Mutating a minibinder against a Streptomyces repeat protein

The target is a WD40/YVTN/BNR-like repeat-containing protein from an unclassified Streptomyces.

Target sequence: MNPAAPDVVLATTQEGIARSTDGGRTFGTDAAPVLAFTSWAGDDGLYGVDPGGTLNRSTDSGKSWKSVSTVPGGRPQALTAVTPQHLLVATQDGVYESKDGGKTFDKRLTVSST

Starting binder sequence: SPNLTPLGPPTVSYDPRAGVYRLVSYQRDARGRVHRLEILFRPRGSKLTFEQARRLLERLARRLWREYFN

Structure prediction before any mutation:
Amino acid sequence: MNPAAPDVVLATTQEGIARSTDGGRTFGTDAAPVLAFTSWAGDDGLYGVDPGGTLNRSTDSGKSWKSVSTVPGGRPQALTAVTPQHLLVATQDGVYESKDGGKTFDKRLTVSST
Amino acid sequence: SPNLTPLGPPTVSYDPRAGVYRLVSYQRDARGRVHRLEILFRPRGSKLTFEQARRLLERLARRLWREYFN
Repeated sequence: MNPAAPDVVLATTQEGIARSTDGGRTFGTDAAPVLAFTSWAGDDGLYGVDPGGTLNRSTDSGKSWKSVSTVPGGRPQALTAVTPQHLLVATQDGVYESKDGGKTFDKRLTVSST
Repeated sequence: SPNLTPLGPPTVSYDPRAGVYRLVSYQRDARGRVHRLEILFRPRGSKLTFEQARRLLERLARRLWREYFN
């Protein structure tokens, strides 16, 4: 156990996110957004996207969340934070990439959504 | 709280770039609706093998299904 860097657990359900800092022994009630997908790339690289495409970021290991942007391309289907600045989002019409922490996105792959 | 039936065993994976374990588990309620539980675990102080983390997360998932949803 590292007192300065606790063992964080995030439990995500249809009703939201529950968070623990003691390795899952206790969970707090957090006022977090309802997120469909999350990805964690390190201390500052915790991201979540809701079903409507709103991208959120946490810089405190999920204690609080701020909206960053709306991901283009329709309904999100997956989210990967490769680094705290480098994101990939699979959507209905393609894969989008950000290299600035989700502020802007470029389409990197077109897929058929059928 | 509804009675829940597991839809197979949970899946557990590890992302070595992020140092994060992921468990995904599904259960069906008495009305036929499917519920999803995802657990992300980032050990910062603990040194765990994959098998140790898997067992810990499976135990935690069983507890969360029982307590958080019922």

Every complex described here is a computed model, and every binding outcome is a prediction drawn from it rather than a measurement.

1. The first variant of the binder has serine in place of Glu38, tyrosine in place of Arg42 and histidine in place of Phe69. In the parent, here the starting design, Glu38 and Arg42 on strand 3 respectively hydrogen-bond to target Thr38 and form a salt bridge with target Asp43, while loop residue Phe69 touches target Thr13. The calculation strongly disfavors the variant. It cannot be placed reliably, perhaps because those polar links help locate the strand.

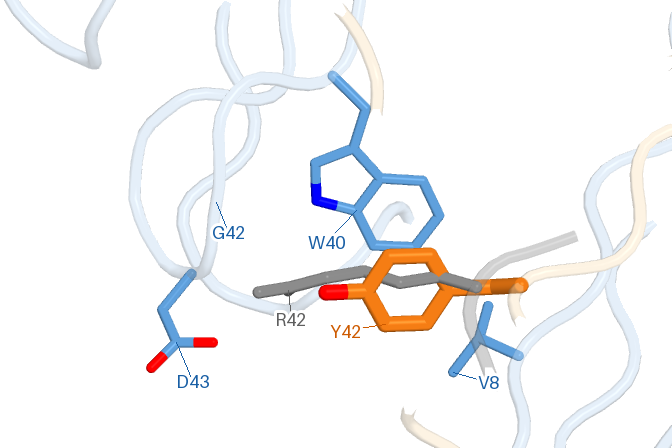
Tyrosine in place of Arg42, overlaid on the parent's pose, with the old side chain gray, the new one orange and target Val8, Trp40, Gly42 and Asp43 blue. Dashes in these pictures mark polar contacts in a single prediction; the discussion ignores those that don't recur across predictions.

2. Glycine in place of Arg42 accompanies glutamine in place of Leu60. The arginine reaches target Trp40 and Asp43, and the leucine, on the helix, rests against target Gly24 and Phe27. The pair is predicted to impair binding severely. No dependable complex emerges; glycine may loosen the strand, and glutamine may suit the nonpolar patch poorly.

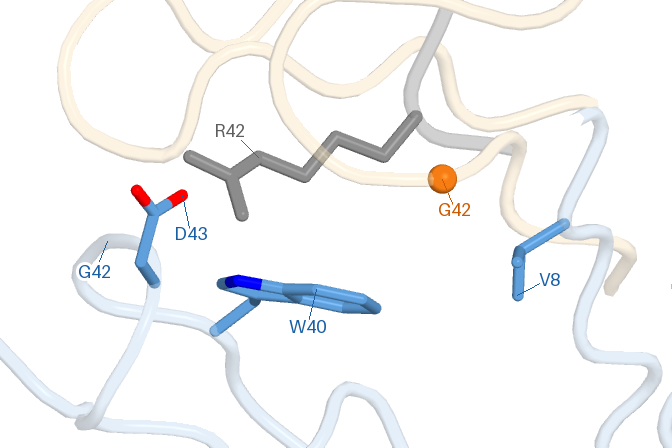
Glycine in place of Arg42, beside target Val8, Trp40 and Asp43.

3. This variant carries methionine in place of Arg36, arginine in place of Leu60 and asparagine in place of Tyr68. Arg36 on strand 3 only grazes the target, while on the helix Leu60 meets target Gly24 and Phe27 and Tyr68 meets target Thr13. It comes out far behind in the prediction. Met36 and Asn68 hold no lasting contact. Arg60 hydrogen-bonds to the backbone of target Gly24 but lies near target Arg25, where repulsion may contribute.

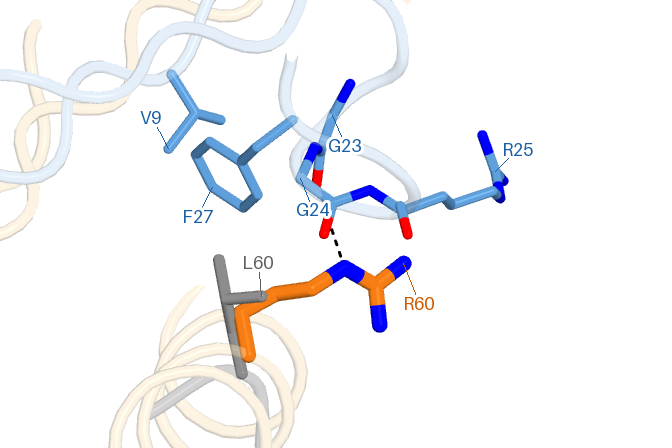
Arginine in place of Leu60, near target Gly24, Arg25 and Phe27.

4. The mutations are phenylalanine in place of Val20, isoleucine in place of Glu38 and lysine in place of Arg44. Val20 on strand 2 touches target Trp40, Glu38 bonds to target Thr38, and loop residue Arg44 engages target Ala5, Asp7 and Asp43. Predicted binding is greatly impaired. The binder's placement is uncertain, so contacts cannot identify the cause.

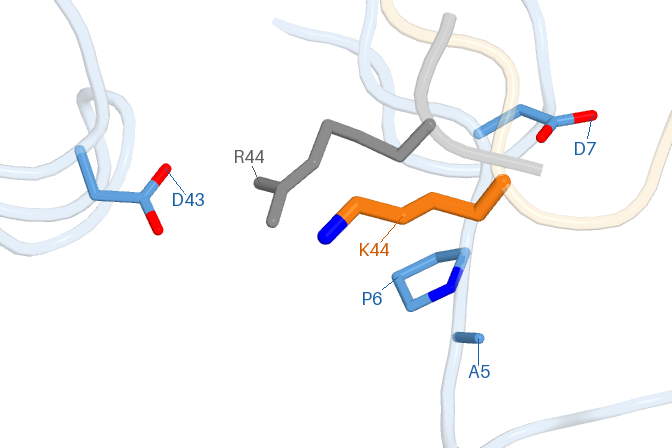
Lysine in place of Arg44, with target Ala5, Asp7 and Asp43.

5. Lysine goes in place of Arg36, tyrosine in place of Leu60 and leucine in place of Phe69. Arg36 skims the surface, Leu60 contacts target Gly24 and Phe27, and Phe69 contacts target Thr13. The variant is disfavored by the calculation. Lys36 remains peripheral and Leu69 still meets Thr13, but Tyr60 lies against target Val9, Gly23 and Gly24, bonding to the Gly23 backbone. The larger ring may fit less comfortably than leucine despite that bond.

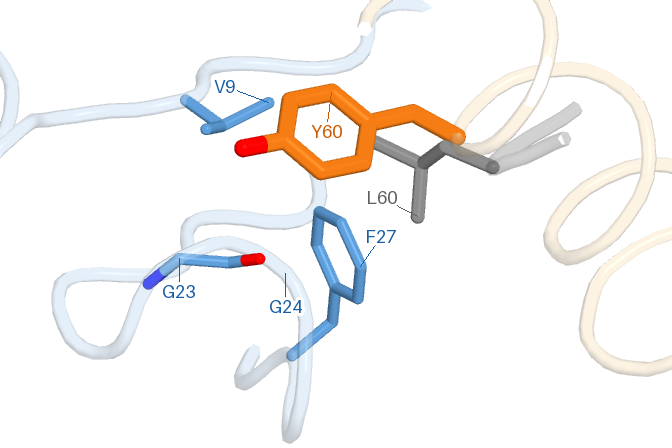
Tyrosine in place of Leu60, among target Val9, Gly23, Gly24 and Phe27.

6. Here the binder has arginine in place of Val34, serine in place of Leu37 and tryptophan in place of Gly45. On strand 3, Val34 brushes target Gln14 and Leu37 brushes target Ala11 through Thr13; in the following loop, the Gly45 backbone bonds to target Asp7. The prediction puts this variant far behind, with no trustworthy bound arrangement. One possibility is that the loop needs glycine's flexibility.

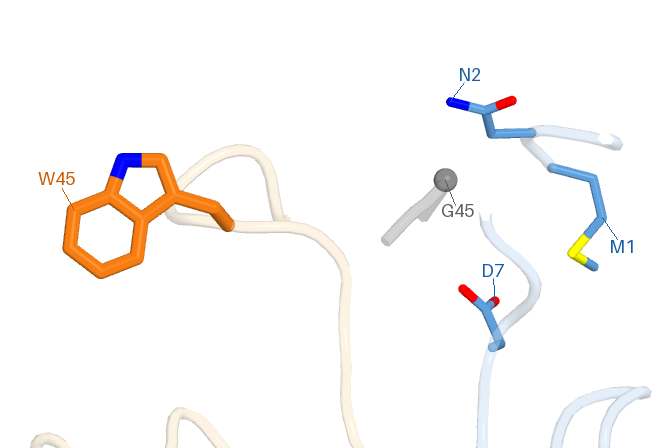
Tryptophan in place of Gly45, overlaid on the parent's pose near target Met1, Asn2 and Asp7.

7. Isoleucine in place of Val20 alters a contact with target Trp40, and glutamate in place of Leu60 alters those with target Gly24 and Phe27. The combination is heavily disfavored by the calculation. Its position on the target is unresolved. A charge against a nonpolar patch seems a likelier cause than the small enlargement at position 20, though neither is tested alone.

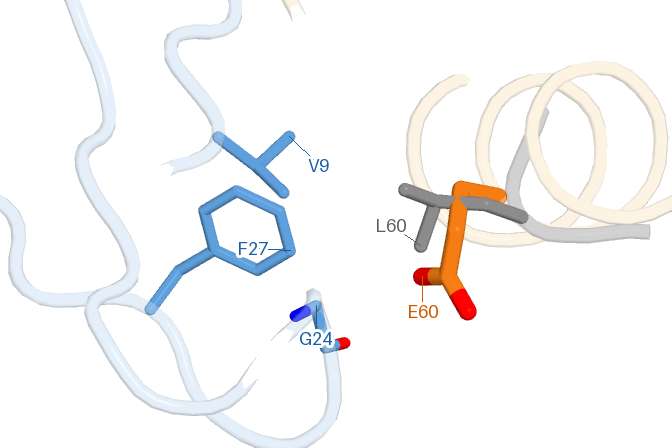
Glutamate in place of Leu60, with target Val9, Gly24 and Phe27.

8. The variant combines serine in place of Leu37, tyrosine in place of Leu40 and methionine in place of Arg44. Leu37 has only glancing contacts, Leu40 on strand 3 pairs its backbone with target Leu10, and Arg44 forms a salt bridge with target Asp43. A large impairment of binding is predicted. No reliable geometry results, though methionine necessarily gives up the salt bridge, which may contribute.

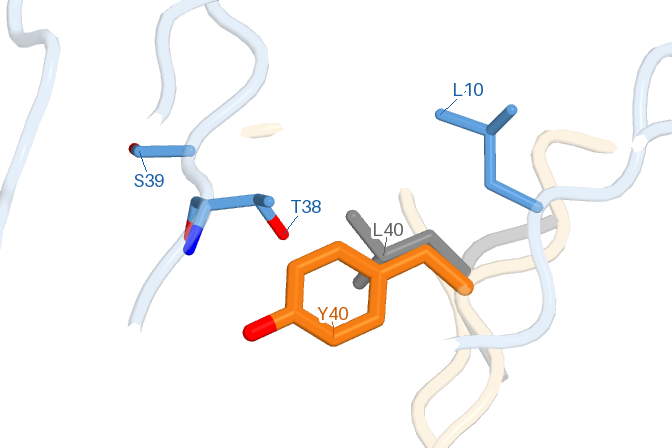
Tyrosine in place of Leu40, overlaid on the parent's pose beside target Leu10, Thr38 and Ser39.

9. Phenylalanine in place of Pro6 comes with tyrosine in place of Phe41. Pro6 is in a loop without lasting target contact, and Phe41 on strand 3 lies against target Asp7 and Val9. The variant is predicted to improve binding and becomes the parent. Phe6 stays unengaged, Tyr41 keeps the same neighbors, and binder Arg36 gains a hydrogen bond to the backbone of target Ala36. A hydroxyl may suit the nearby aspartate, but either mutation could be responsible.

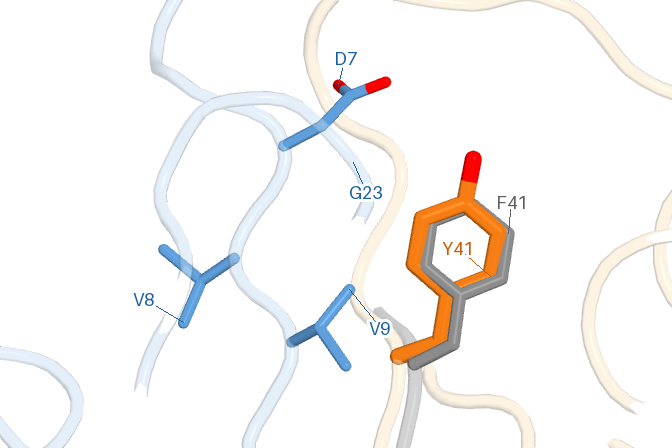
Tyrosine in place of Phe41, beside target Asp7 and Val9.

10. The binder receives glutamine in place of Arg22, leucine in place of Arg36 and isoleucine in place of Leu64. Arg22 on strand 2 bonds to the backbone of target Thr38, Arg36 to that of target Ala36, and Leu64 on the helix touches target Phe27. This variant comes out behind in the prediction. Ile64 keeps its contact, but binder Leu60 leaves Phe27. Gln22 and Leu36 lack the arginines' hydrogen bonds, suggesting that long polar side chains help here.

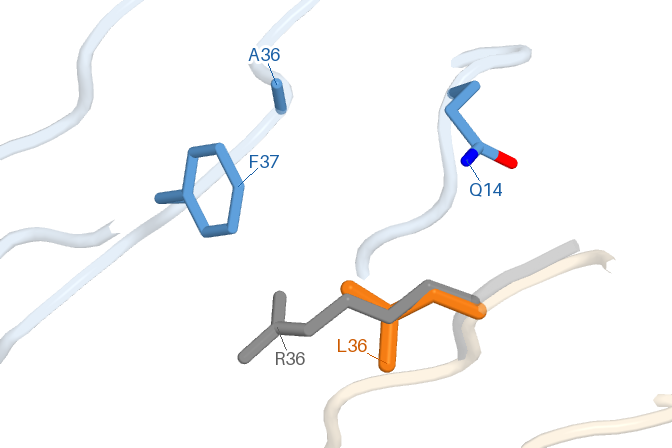
Leucine in place of Arg36, near target Gln14, Ala36 and Phe37.

11. The mutations are glutamate in place of Thr11 on strand 1, tyrosine in place of His35 on strand 3 and tryptophan in place of Leu40. In this parent only Leu40 is steadily engaged, pairing with target Leu10 and resting on target Thr38 through Trp40. The calculation favors the variant, and all three mutations carry forward. Glu11 and Tyr35 have no stable contacts, while binder Trp40 adds packing against Leu10 and a hydrogen bond to Thr38. These may help, but their effect is not isolated.

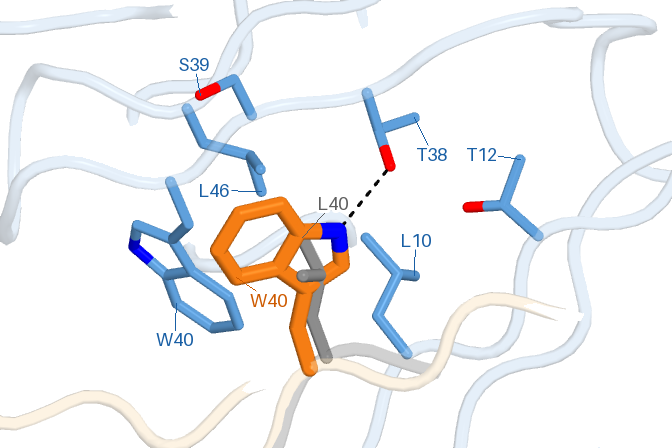
Tryptophan in place of Leu40, among target Leu10, Thr38, Ser39 and Trp40.

12. This variant has threonine in place of binder Trp40, tryptophan in place of Arg42 and tryptophan in place of Tyr68. Binder Trp40 covers target Leu10 and Thr38 through Trp40, Arg42 pairs with target Asp43, and Tyr68 grazes target Ala18. It falls far behind in the prediction. Backbone pairing survives and Trp68 reaches target Ala11, Thr13 and Ala18, but Thr40 covers less. Trp42 touches Asp43 without a complementary charge, and binder Arg44 also loses its salt bridge. Those losses probably outweigh the added packing.

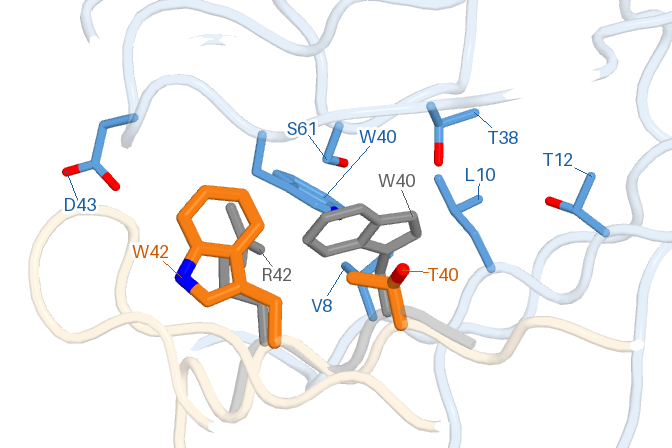
Threonine in place of binder Trp40 and tryptophan in place of Arg42, with target Leu10, Thr38, Trp40 and Asp43.

13. Serine in place of Pro2 and phenylalanine in place of Val12 join leucine in place of binder Trp40. Pro2 in a loop and Val12 on strand 1 lack lasting target contacts, whereas the tryptophan touches target Leu10 and bonds to target Thr38. The variant comes out ahead in the prediction and is the new parent. Ser2 and Phe12 stay unengaged, and Leu40 retains the backbone pairing and contact with target Thr38 through Trp40. Binder Glu38 gains hydrogen bonds to target Thr12 and Thr38, and Tyr68 reaches target Glu15. The binder may settle better overall, and the tryptophan appears dispensable.

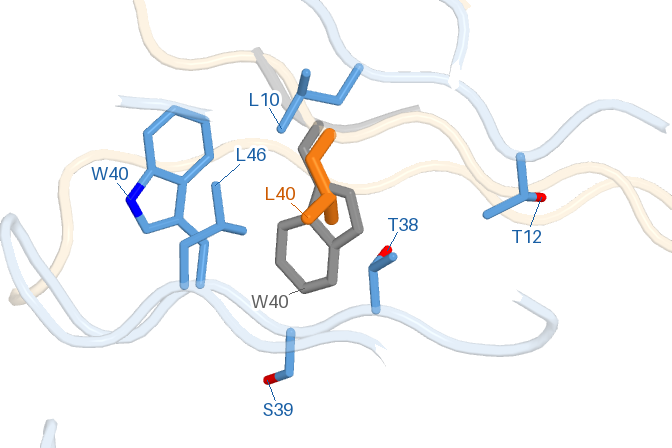
Leucine in place of binder Trp40, among target Leu10, Thr12, Thr38 and Trp40.

14. Leucine goes in place of Val20, leucine in place of Tyr41 and valine in place of Tyr68. Val20 touches target Trp40, Tyr41 now hydrogen-bonds to target Asp7, and Tyr68 spans target Thr13, Glu15, Ala18 and Thr29. Together they are predicted to impair binding sharply. Leu20 keeps its contact, but Leu41 meets only target Val9 and Val68 disengages. The smaller aliphatic side chains probably lack the tyrosines' reach.

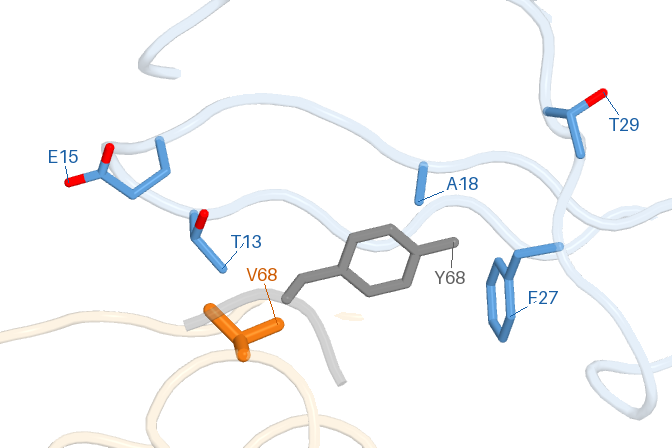
Valine in place of Tyr68, with target Thr13, Glu15, Ala18 and Thr29.

15. The variant carries tryptophan in place of Tyr35, aspartate in place of Glu38 and methionine in place of Leu60. Tyr35 now rests on target Gln14, Glu38 bonds to target Thr12 and Thr38, and Leu60 touches target Val9 and Gly24. The calculation disfavors it. Trp35 shifts to target Glu15 and Met60 keeps leucine's neighbors, while Asp38 retains only backbone pairing with Thr12. Aspartate preserves the charge but seems too short to reach Thr38.

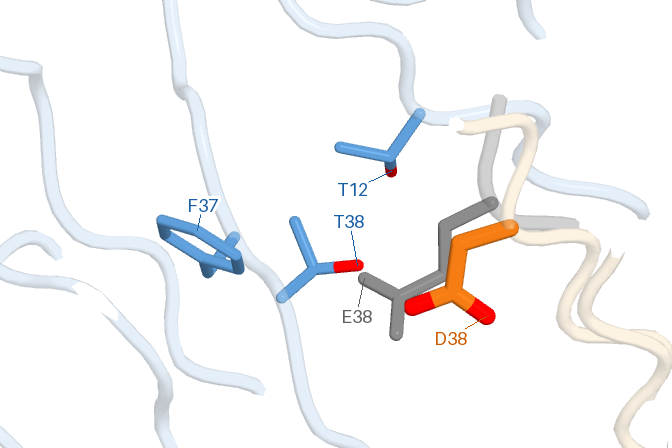
Aspartate in place of Glu38, beside target Thr12, Phe37 and Thr38.

16. Valine in place of Arg36 is paired with asparagine in place of Tyr41. The arginine engages target Ala36 and Phe37, and the tyrosine target Asp7 and Val9. In the prediction, the variant trails far behind. Val36 only skims the surface and Asn41 loses Asp7, while binder Leu60 also parts from Val9. Shortening these side chains may loosen the interface at both ends of the strand.

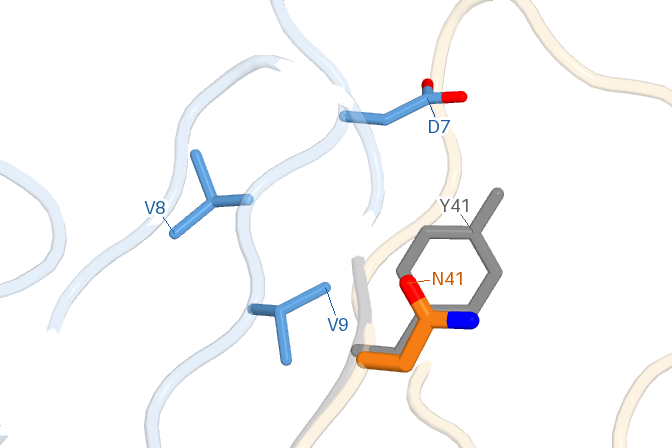
Asparagine in place of Tyr41, next to target Asp7, Val8 and Val9.

17. The binder takes serine in place of Glu38 and serine in place of Leu40, whose side chains together engage target Thr12 and Thr38 through Trp40. This variant is strongly disfavored by the calculation. Both serines keep their backbone pairing, and Ser40 hydrogen-bonds to target Trp40, but the former packing and the bonds to Thr38 disappear. Strand pairing apparently needs support from larger side chains.

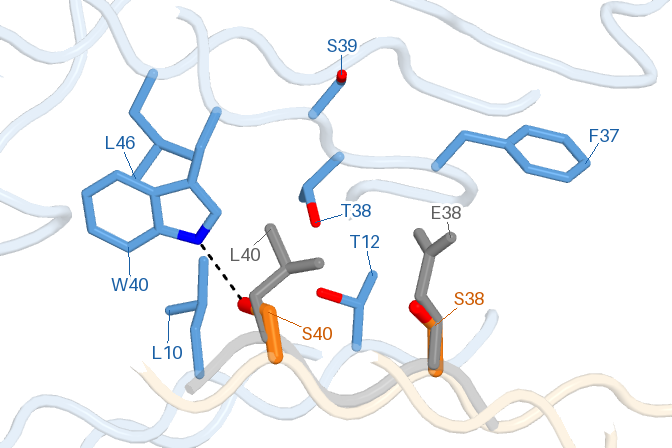
Serine in place of both Glu38 and Leu40, with target Leu10, Thr12, Thr38 and Trp40.

The best design is variant 13, which comes out far ahead of the start in the prediction. It differs from the start at binder Ser2, Phe6, Glu11, Phe12, Tyr35 and Tyr41. The first four make no lasting target contact, so direct contacts do not explain any part they play.

Final binder sequence: SSNLTFLGPPEFSYDPRAGVYRLVSYQRDARGRVYRLEILYRPRGSKLTFEQARRLLERLARRLWREYFN

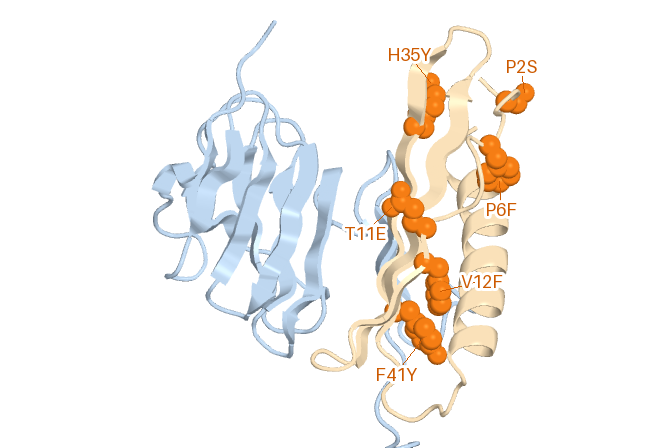
The final complex, with the target pale blue, the binder pale orange and the side chains that differ from the start as orange spheres.

The predictions favor a binder whose strand 3 pairs with the target backbone, joining binder positions 38, 40 and 42 to target Thr12, Leu10 and Val8. Because mutations come in groups, the side-chain preferences are inferences. Along that strand they point to arginine at 36 for target Ala36 and Phe37, glutamate at 38 to reach target Thr38, a substantial hydrophobic residue such as leucine or tryptophan at 40, and tyrosine at 41 over target Asp7 and Val9. Arginines at 42 and 44 complement target Asp43, while the loop through binder Gly45 and Ser46 hydrogen-bonds to target Asp7.

Around the strand, the favored designs keep binder Val20 against target Trp40, Leu60 and Leu64 on the patch formed by target Val9, Gly24 and Phe27, and Arg63 bonded to the nearby target backbone. Binder Tyr68 and Phe69 supply aromatic surface around target Thr13. The calculation disfavors variants that shorten the side chains at binder positions 36, 38, 41 or 68, put a small polar residue at 40, remove the arginines facing Asp43, or bring charge or polarity to position 60, even when a new hydrogen bond appears in exchange.